Variants of a nanobody on the helical face of a response regulator

The most distinctive feature of this site is an exposed phenylalanine on a helix, a greasy aromatic patch among charged and polar neighbors. The target is a response regulator from Comamonadaceae, and the chain shown may be only one domain of it. Proteins of this family typically relay bacterial signals through phosphorylation of an aspartate. All the structures and binding effects described here are calculated; none has been measured.

Target sequence: MHLQAYVIEDNPTIRENLVGTLEELTSVRVAGTSATEDEAIGWIEANPDGWDLVIVDLFLKQGSGIHLAERIARRRPSQKIVVFSNYINPSVRKRCAQIGVDAVFDKSTEIDALVDYCAHQCFRIAQAHREAA

Starting nanobody: QVQLQESGGGLVQAGGSLRLSCAASGSKESIRSAGWYRQAPGKQRELVAHSFITMGPAYADSVKGRFTISRDNAKNTVYLQMNSLKPEDTAVYYCNAVLMTGSSILKLYWGQGTQVTVSS

In silico complex, binder last:
């Protein structure tokens, strides 16, 4: 019973640490990662049912995380989009809410909240699977 | 070095109550999230209850309405109040908890377990 996550983050050290933290502290399985908007869109379009959670950095060297979130906003209700980024302010939070992002976490202060959110999503997915059987 | 220690297990008659405690030592940081799990002989370990940072707790269907998870951050302790106990609740109960250590690193810890035996 593993929540399938996809991570978009162009800093390889941050990306590796995030993946390790999620897989160590929760039952998340990271199905893939990308460093660019175009790579992320390519993977998501090829795997429309292959993910339960997408974690997006807004500030990418190649492409835009906010634009990525807009492009994938139409999804199944069980699929969640979360933002994990620096420079989160009220304007950014408002725009993410307008797009339909499910949660926003500041990299500098909210890693524990992100991990807790992911753990909660693992529980939700596990409960849904039991009920559907 | 963070350690979790469960206590409060024992033998109890069906219909009785027990309160389990899980105390964290070796850290000045509060428990971030925590859960109770149980494992009966020959069975897989299963989630019983989980306390989240910002969301209400979650419970296994088999214990809803009978068990309550709570915490006391001043004592860095998580509790499981178990009421209306049944023989099928017999298991070793384990707690786990996430704490911040050192340089803002999150780590998951497990306790050693406490036996709960419910006689009919």

Numbering runs sequentially along each chain, so it differs from the usual antibody schemes. The phenylalanine is the target's Phe123. In the starting model, the binder's Leu47 and Ala58 rest against it. Nearby, binder Phe52, Ile53 and Met55 cover a stretch of target helix that includes Asp112, Asp116, Ala119 and His120. Binder Arg32 forms a salt bridge with target Asp112, Asp61 hydrogen-bonds to target Gln127, and Leu106 in CDR3 reaches target Leu25, Ile111, Asp112 and Val115.

1. The first variant is F52T, in CDR2. Phe52 lies against the target's Asp116, Ala119 and His120. The replacement seems to diminish affinity greatly, by prediction, so the starting design remains the best design so far. The model gives no reliable placement for Thr52. Threonine is smaller and more polar than phenylalanine, and probably cannot cover the same surface.

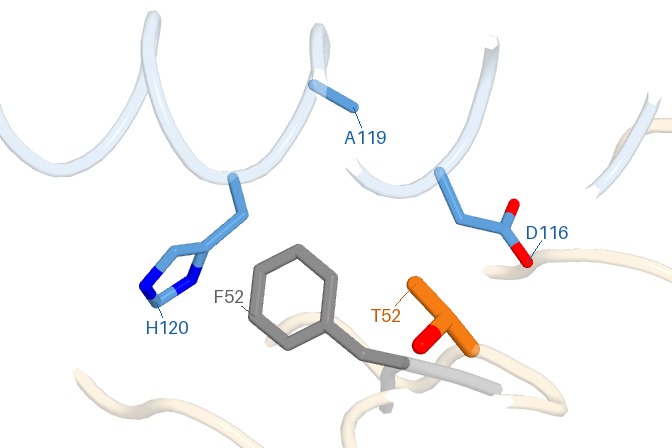
Close-up of F52T with the target's Asp116, Ala119 and His120 in blue, the old side chain in gray and the new one in orange. The close-ups each come from a single predicted structure, whose polar contacts are dashed; the text follows the consensus of the predictions, so the two can differ.

2. Next comes M55S, also in CDR2, where Met55 touches target Asp116 and His120. It seems that M55S, when placed in the best design so far, is strongly unfavorable to predicted binding, and Met55 is kept. Where Ser55 would sit is uncertain. A likely reason is lost reach and greasy surface, since serine is short and polar.

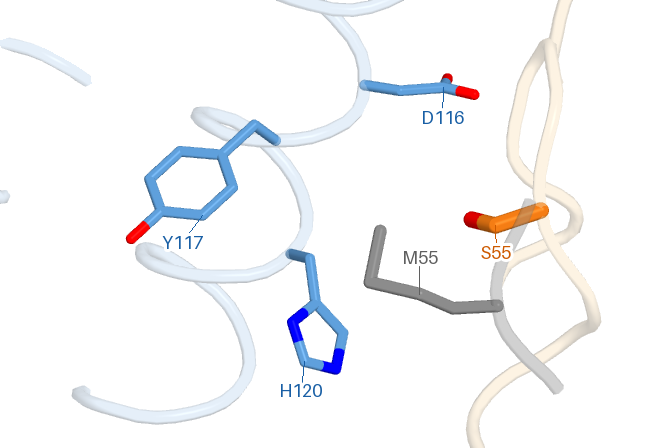
Close-up of M55S with the target's Asp116, Tyr117 and His120.

3. F52L returns to the residue that covers target Asp116, Ala119 and His120, this time exchanging one hydrophobic side chain for another. When evaluated, this binder is predicted to bind far more weakly than the best design so far, which stands unchanged. No dependable contacts can be read for Leu52. Leucine keeps the greasy character but not the aromatic ring, which suggests that hydrophobicity alone is not enough here.

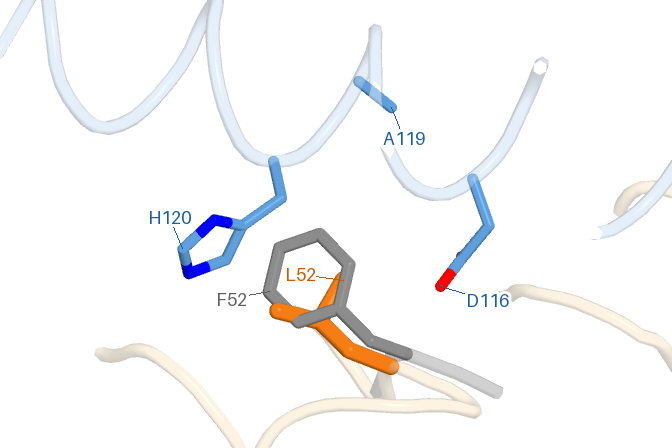
Close-up of F52L, laid onto the earlier design's pose, with the target's Asp116, Ala119 and His120.

4. L108M changes a CDR3 residue that only grazes the target's Glu24 and Leu25. The replacement seems to leave predicted affinity about intact, and the best design so far keeps Leu108. Met108 now rests against target Leu25. Both side chains are hydrophobic and similar in size, which probably explains why so little changes.

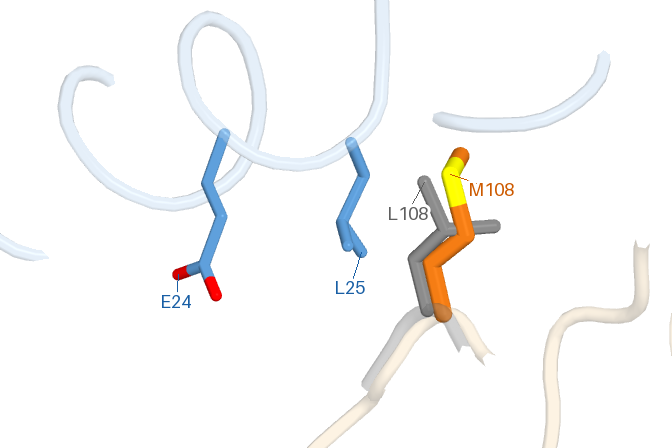
Close-up of L108M with the target's Glu24 and Leu25.

5. T54G removes the side chain of a CDR2 residue that makes only slight contact with target Asp116. It seems that T54G, when placed in the best design so far, is highly unfavorable to predicted binding, so Thr54 stays. The model does not settle how the glycine loop would sit. The slight original contact does not account for so large a drop; glycine's greater backbone flexibility may contribute.

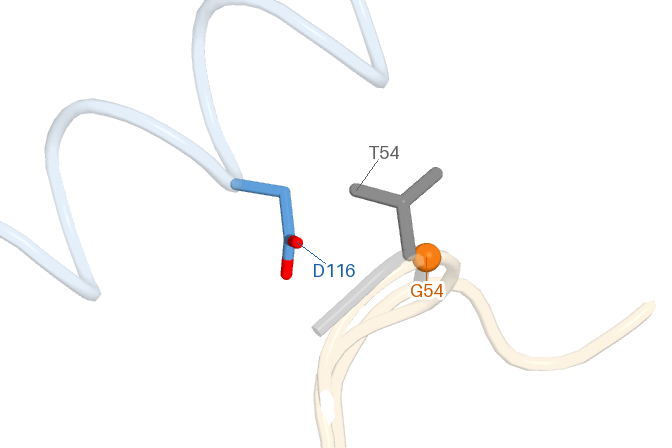
Close-up of T54G, laid onto the earlier design's pose, with the target's Asp116.

6. L108Y places an aromatic residue at the CDR3 position that skims target Glu24 and Leu25. When evaluated, this binder is predicted to bind much more weakly than the best design so far, and Leu108 is retained. Tyr108 has no trustworthy position. Since methionine is tolerated here, the larger, rigid ring of tyrosine may simply fit poorly.

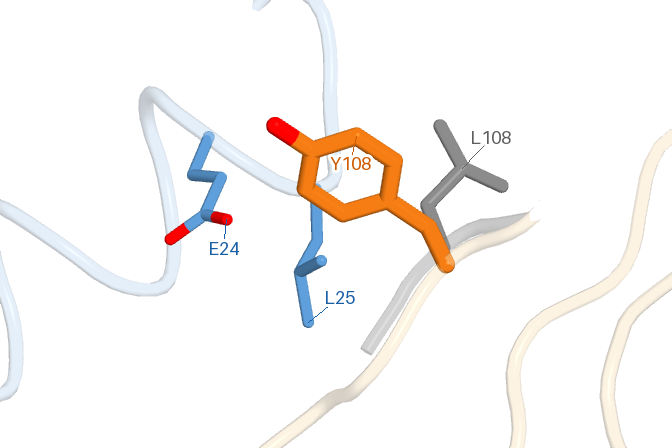
Close-up of L108Y, laid onto the earlier design's pose, with the target's Glu24 and Leu25.

7. S33R puts a long, positively charged side chain in CDR1, where Ser33 lightly meets target Asp116. The replacement seems to diminish predicted affinity, though less drastically than several of the others, and Ser33 remains in the best design so far. Opposite charges might have been expected to attract, but no clear contact with Asp116 can be claimed. Arginine's bulk, beside a residue that already sits close to the target, is a possible reason.

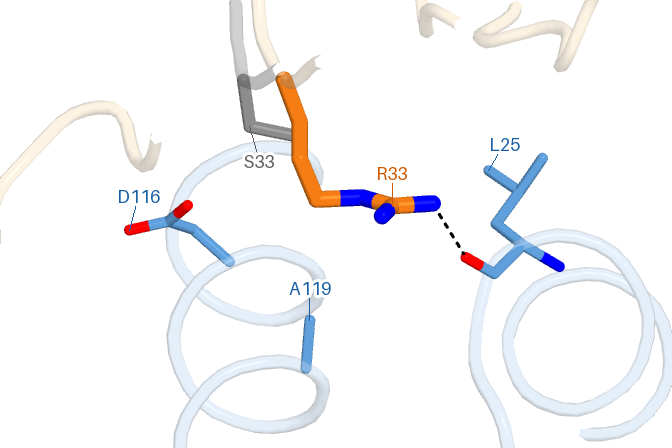
Close-up of S33R with the target's Leu25, Asp116 and Ala119.

8. F52W enlarges the aromatic side chain that lies on target Asp116, Ala119 and His120. It seems that F52W, when placed in the best design so far, is unfavorable to predicted binding, by a plain rather than a large margin, and Phe52 stays. The placement of Trp52 is unsure. It keeps aromatic character, so its greater size is the likelier problem.

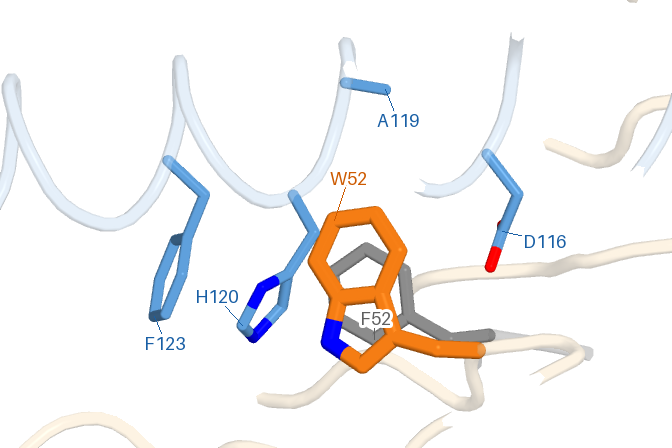
Close-up of F52W with the target's Asp116, Ala119, His120 and Phe123.

9. I53H replaces a CDR2 isoleucine that touches target Asp112 and Asp116 and whose backbone also hydrogen-bonds to Asp116. When evaluated, this binder is predicted to bind far more weakly than the best design so far, so Ile53 is kept. The new contacts cannot be resolved. Histidine might seem suited to two acidic neighbors, but it is more polar than isoleucine, and losing that greasy surface may cost more.

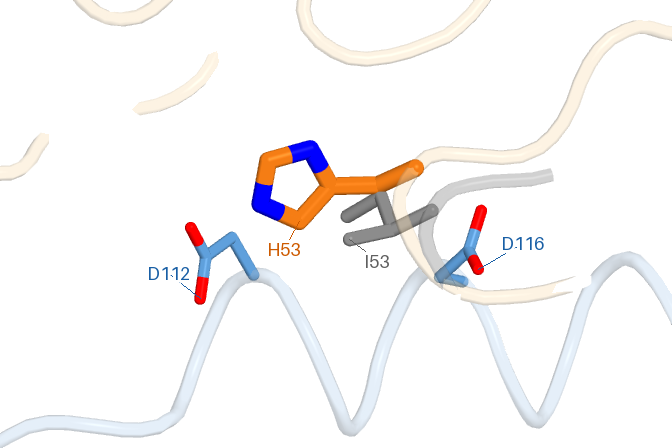
Close-up of I53H with the target's Asp112 and Asp116.

10. A58M lengthens a small CDR2 side chain that touches target Phe123. The replacement seems to enhance predicted affinity, and A58M is carried forward in a new best design so far. Met58 still meets Phe123 and now reaches target His120 as well, while the binder's Met55 gains contact with target Tyr117. The longer hydrophobic side chain probably helps by covering more of the surface around Phe123.

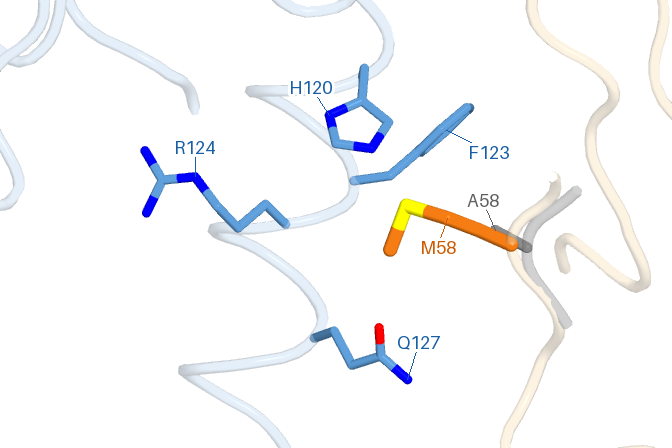
Close-up of A58M with the target's His120, Phe123, Arg124 and Gln127.

11. L106Y, built on the A58M design, changes the CDR3 leucine that touches target Leu25, Ile111, Asp112 and Val115. It seems that L106Y, when placed in the best design so far, is highly favorable to predicted binding, and it joins A58M in the new best. Yet Tyr106 itself keeps only the contact with Leu25. Elsewhere, binder Glu46 gains a salt bridge with target Arg130, and Thr54 now touches target Asp112 and Ala113; Arg32 loses its packing against Asp112, and Met55 its contact with Tyr117. The benefit therefore probably comes from the way the rest of the interface resettles, rather than from more contact by the tyrosine.

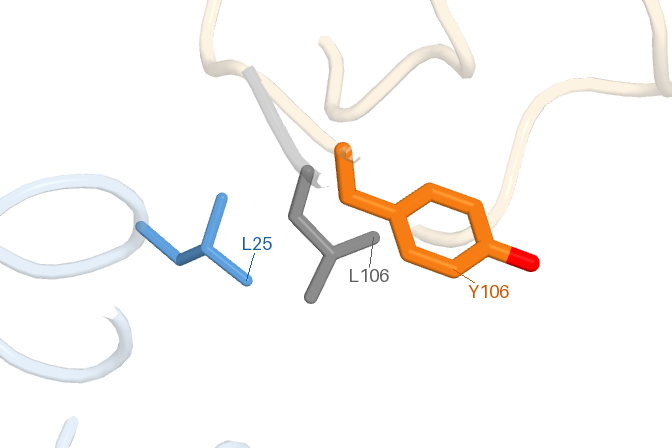
Close-up of L106Y, the old binder laid onto the new pose, with the target's Leu25.

12. F52Y adds a hydroxyl to the ring that, in the current best, covers target Asp116, Ala119, His120 and Phe123. When evaluated, this binder is predicted to bind far more weakly than the best design so far, which keeps Phe52. The binder takes a different pose: the Tyr52 side chain hydrogen-bonds to the backbone of target Leu25 and touches Val115, Asp116 and Ala119, but no longer His120 or Phe123. The added polar group may favor this alternative arrangement, and one new hydrogen bond does not appear to repay the loss.

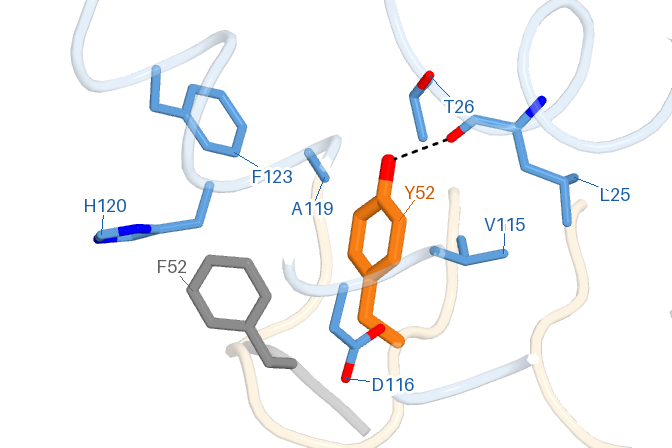
Close-up of F52Y with the target's Leu25, Thr26, Val115, Asp116, Ala119, His120 and Phe123.

13. V98I adds a single carbon to a CDR3 side chain resting on target Leu25. The replacement seems to diminish predicted affinity, and Val98 remains in the best design so far. Ile98 still touches Leu25, and binder Met58 gains contact with target Arg124, but binder Ile53 loses its packing on target Asp116. Even this small increase in size may nudge the loops out of a better fit.

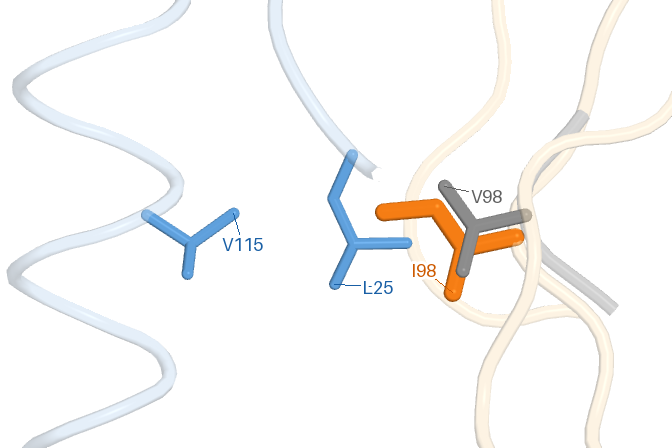
Close-up of V98I with the target's Leu25 and Val115.

14. M55Y replaces the flexible methionine that touches target Asp116 and His120 with a bulkier aromatic residue. It seems that M55Y, when placed in the best design so far, is strongly unfavorable to predicted binding, so Met55 is retained. Tyr55 touches target Tyr117 and His120 instead. Binder Ser33 gains a hydrogen bond to Asp116 and Tyr106 a contact with Asp112, but the salt bridge between binder Glu46 and target Arg130 disappears, as do Thr54's contacts with Asp112 and Ala113. The rigid ring probably displaces its surroundings, at a cost the new contacts do not cover.

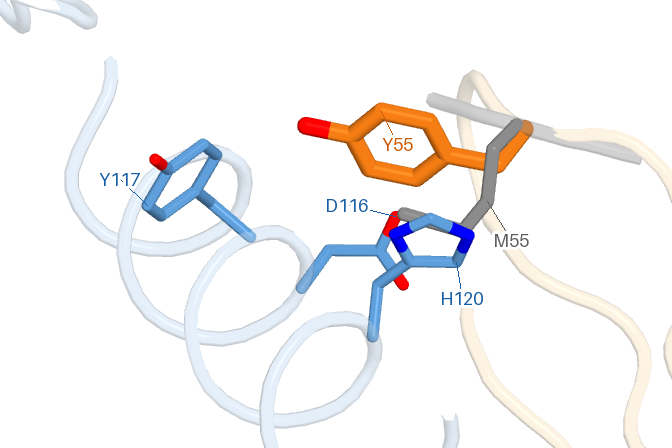
Close-up of M55Y, the old binder laid onto the new pose, with the target's Asp116, Tyr117 and His120.

15. F52H puts a smaller, more polar ring where Phe52 covers target Asp116, Ala119, His120 and Phe123. When evaluated, this binder is predicted to bind far more weakly than the best design so far, and Phe52 stays in place. The model leaves the contacts of His52 unsettled. An aromatic ring alone is evidently not sufficient in these predictions; histidine's polarity probably suits this greasy contact poorly.

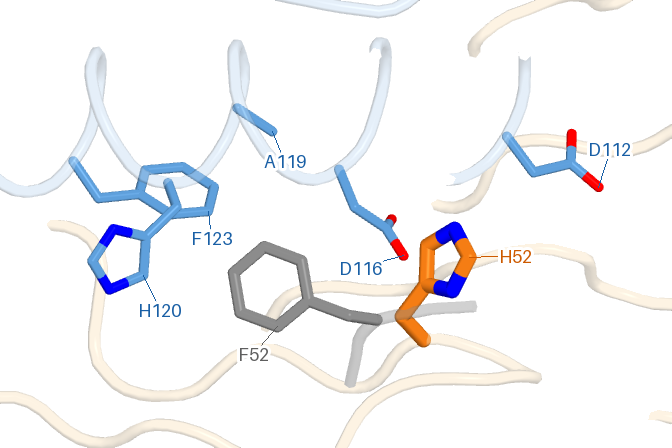
Close-up of F52H, laid onto the earlier design's pose, with the target's Asp112, Asp116, Ala119, His120 and Phe123.

The overall best is therefore the starting nanobody carrying A58M/L106Y, predicted to bind far more strongly than the design it came from. Confidence in its modelled interface is moderate.

Final nanobody: QVQLQESGGGLVQAGGSLRLSCAASGSKESIRSAGWYRQAPGKQRELVAHSFITMGPMYADSVKGRFTISRDNAKNTVYLQMNSLKPEDTAVYYCNAVLMTGSSIYKLYWGQGTQVTVSS

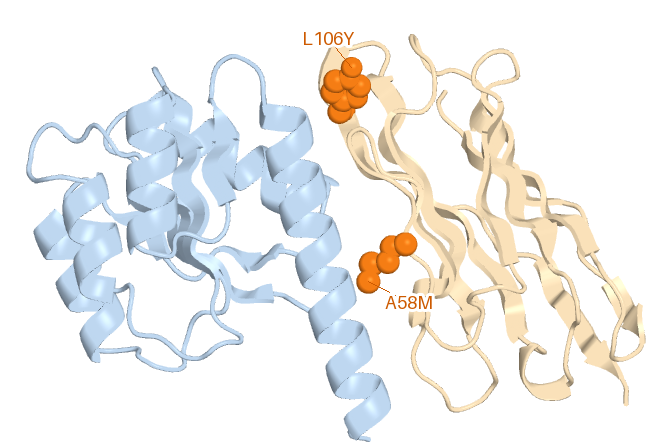
The whole final complex, with the target in pale blue, the binder in pale orange and the side chains that differ from the start as orange spheres.

What the predictions favor is a closely fitted hydrophobic CDR2 flanked by a few charged contacts. Position 52 wants phenylalanine: threonine, leucine, tryptophan, tyrosine and histidine all fare worse, so neither greasiness nor aromaticity is enough by itself. Position 55 favors methionine over both small, polar serine and bulky tyrosine. Position 58 gains from a long hydrophobic side chain over target His120 and Phe123. Isoleucine at 53 and threonine at 54 are also worth keeping, though each was tested with only one replacement.

In CDR3, tyrosine at 106 is strongly favored over leucine, even though it touches less of the target directly. Position 108 accepts leucine or methionine but not tyrosine, and valine at 98 is preferred to isoleucine. Around this core, binder Arg32 pairs with target Asp112 and Glu46 with Arg130; neither binder residue was varied, so their individual worth remains open. Binder Asp61 hydrogen-bonds to target Gln127 but also lies near Glu131, whose like charge may be a drawback.

The main things to avoid are polar replacements in the greasy CDR2 contacts, extra bulk where the fit is already close, and the assumption that a positive charge near target Asp116 must help: S33R is predicted to weaken binding.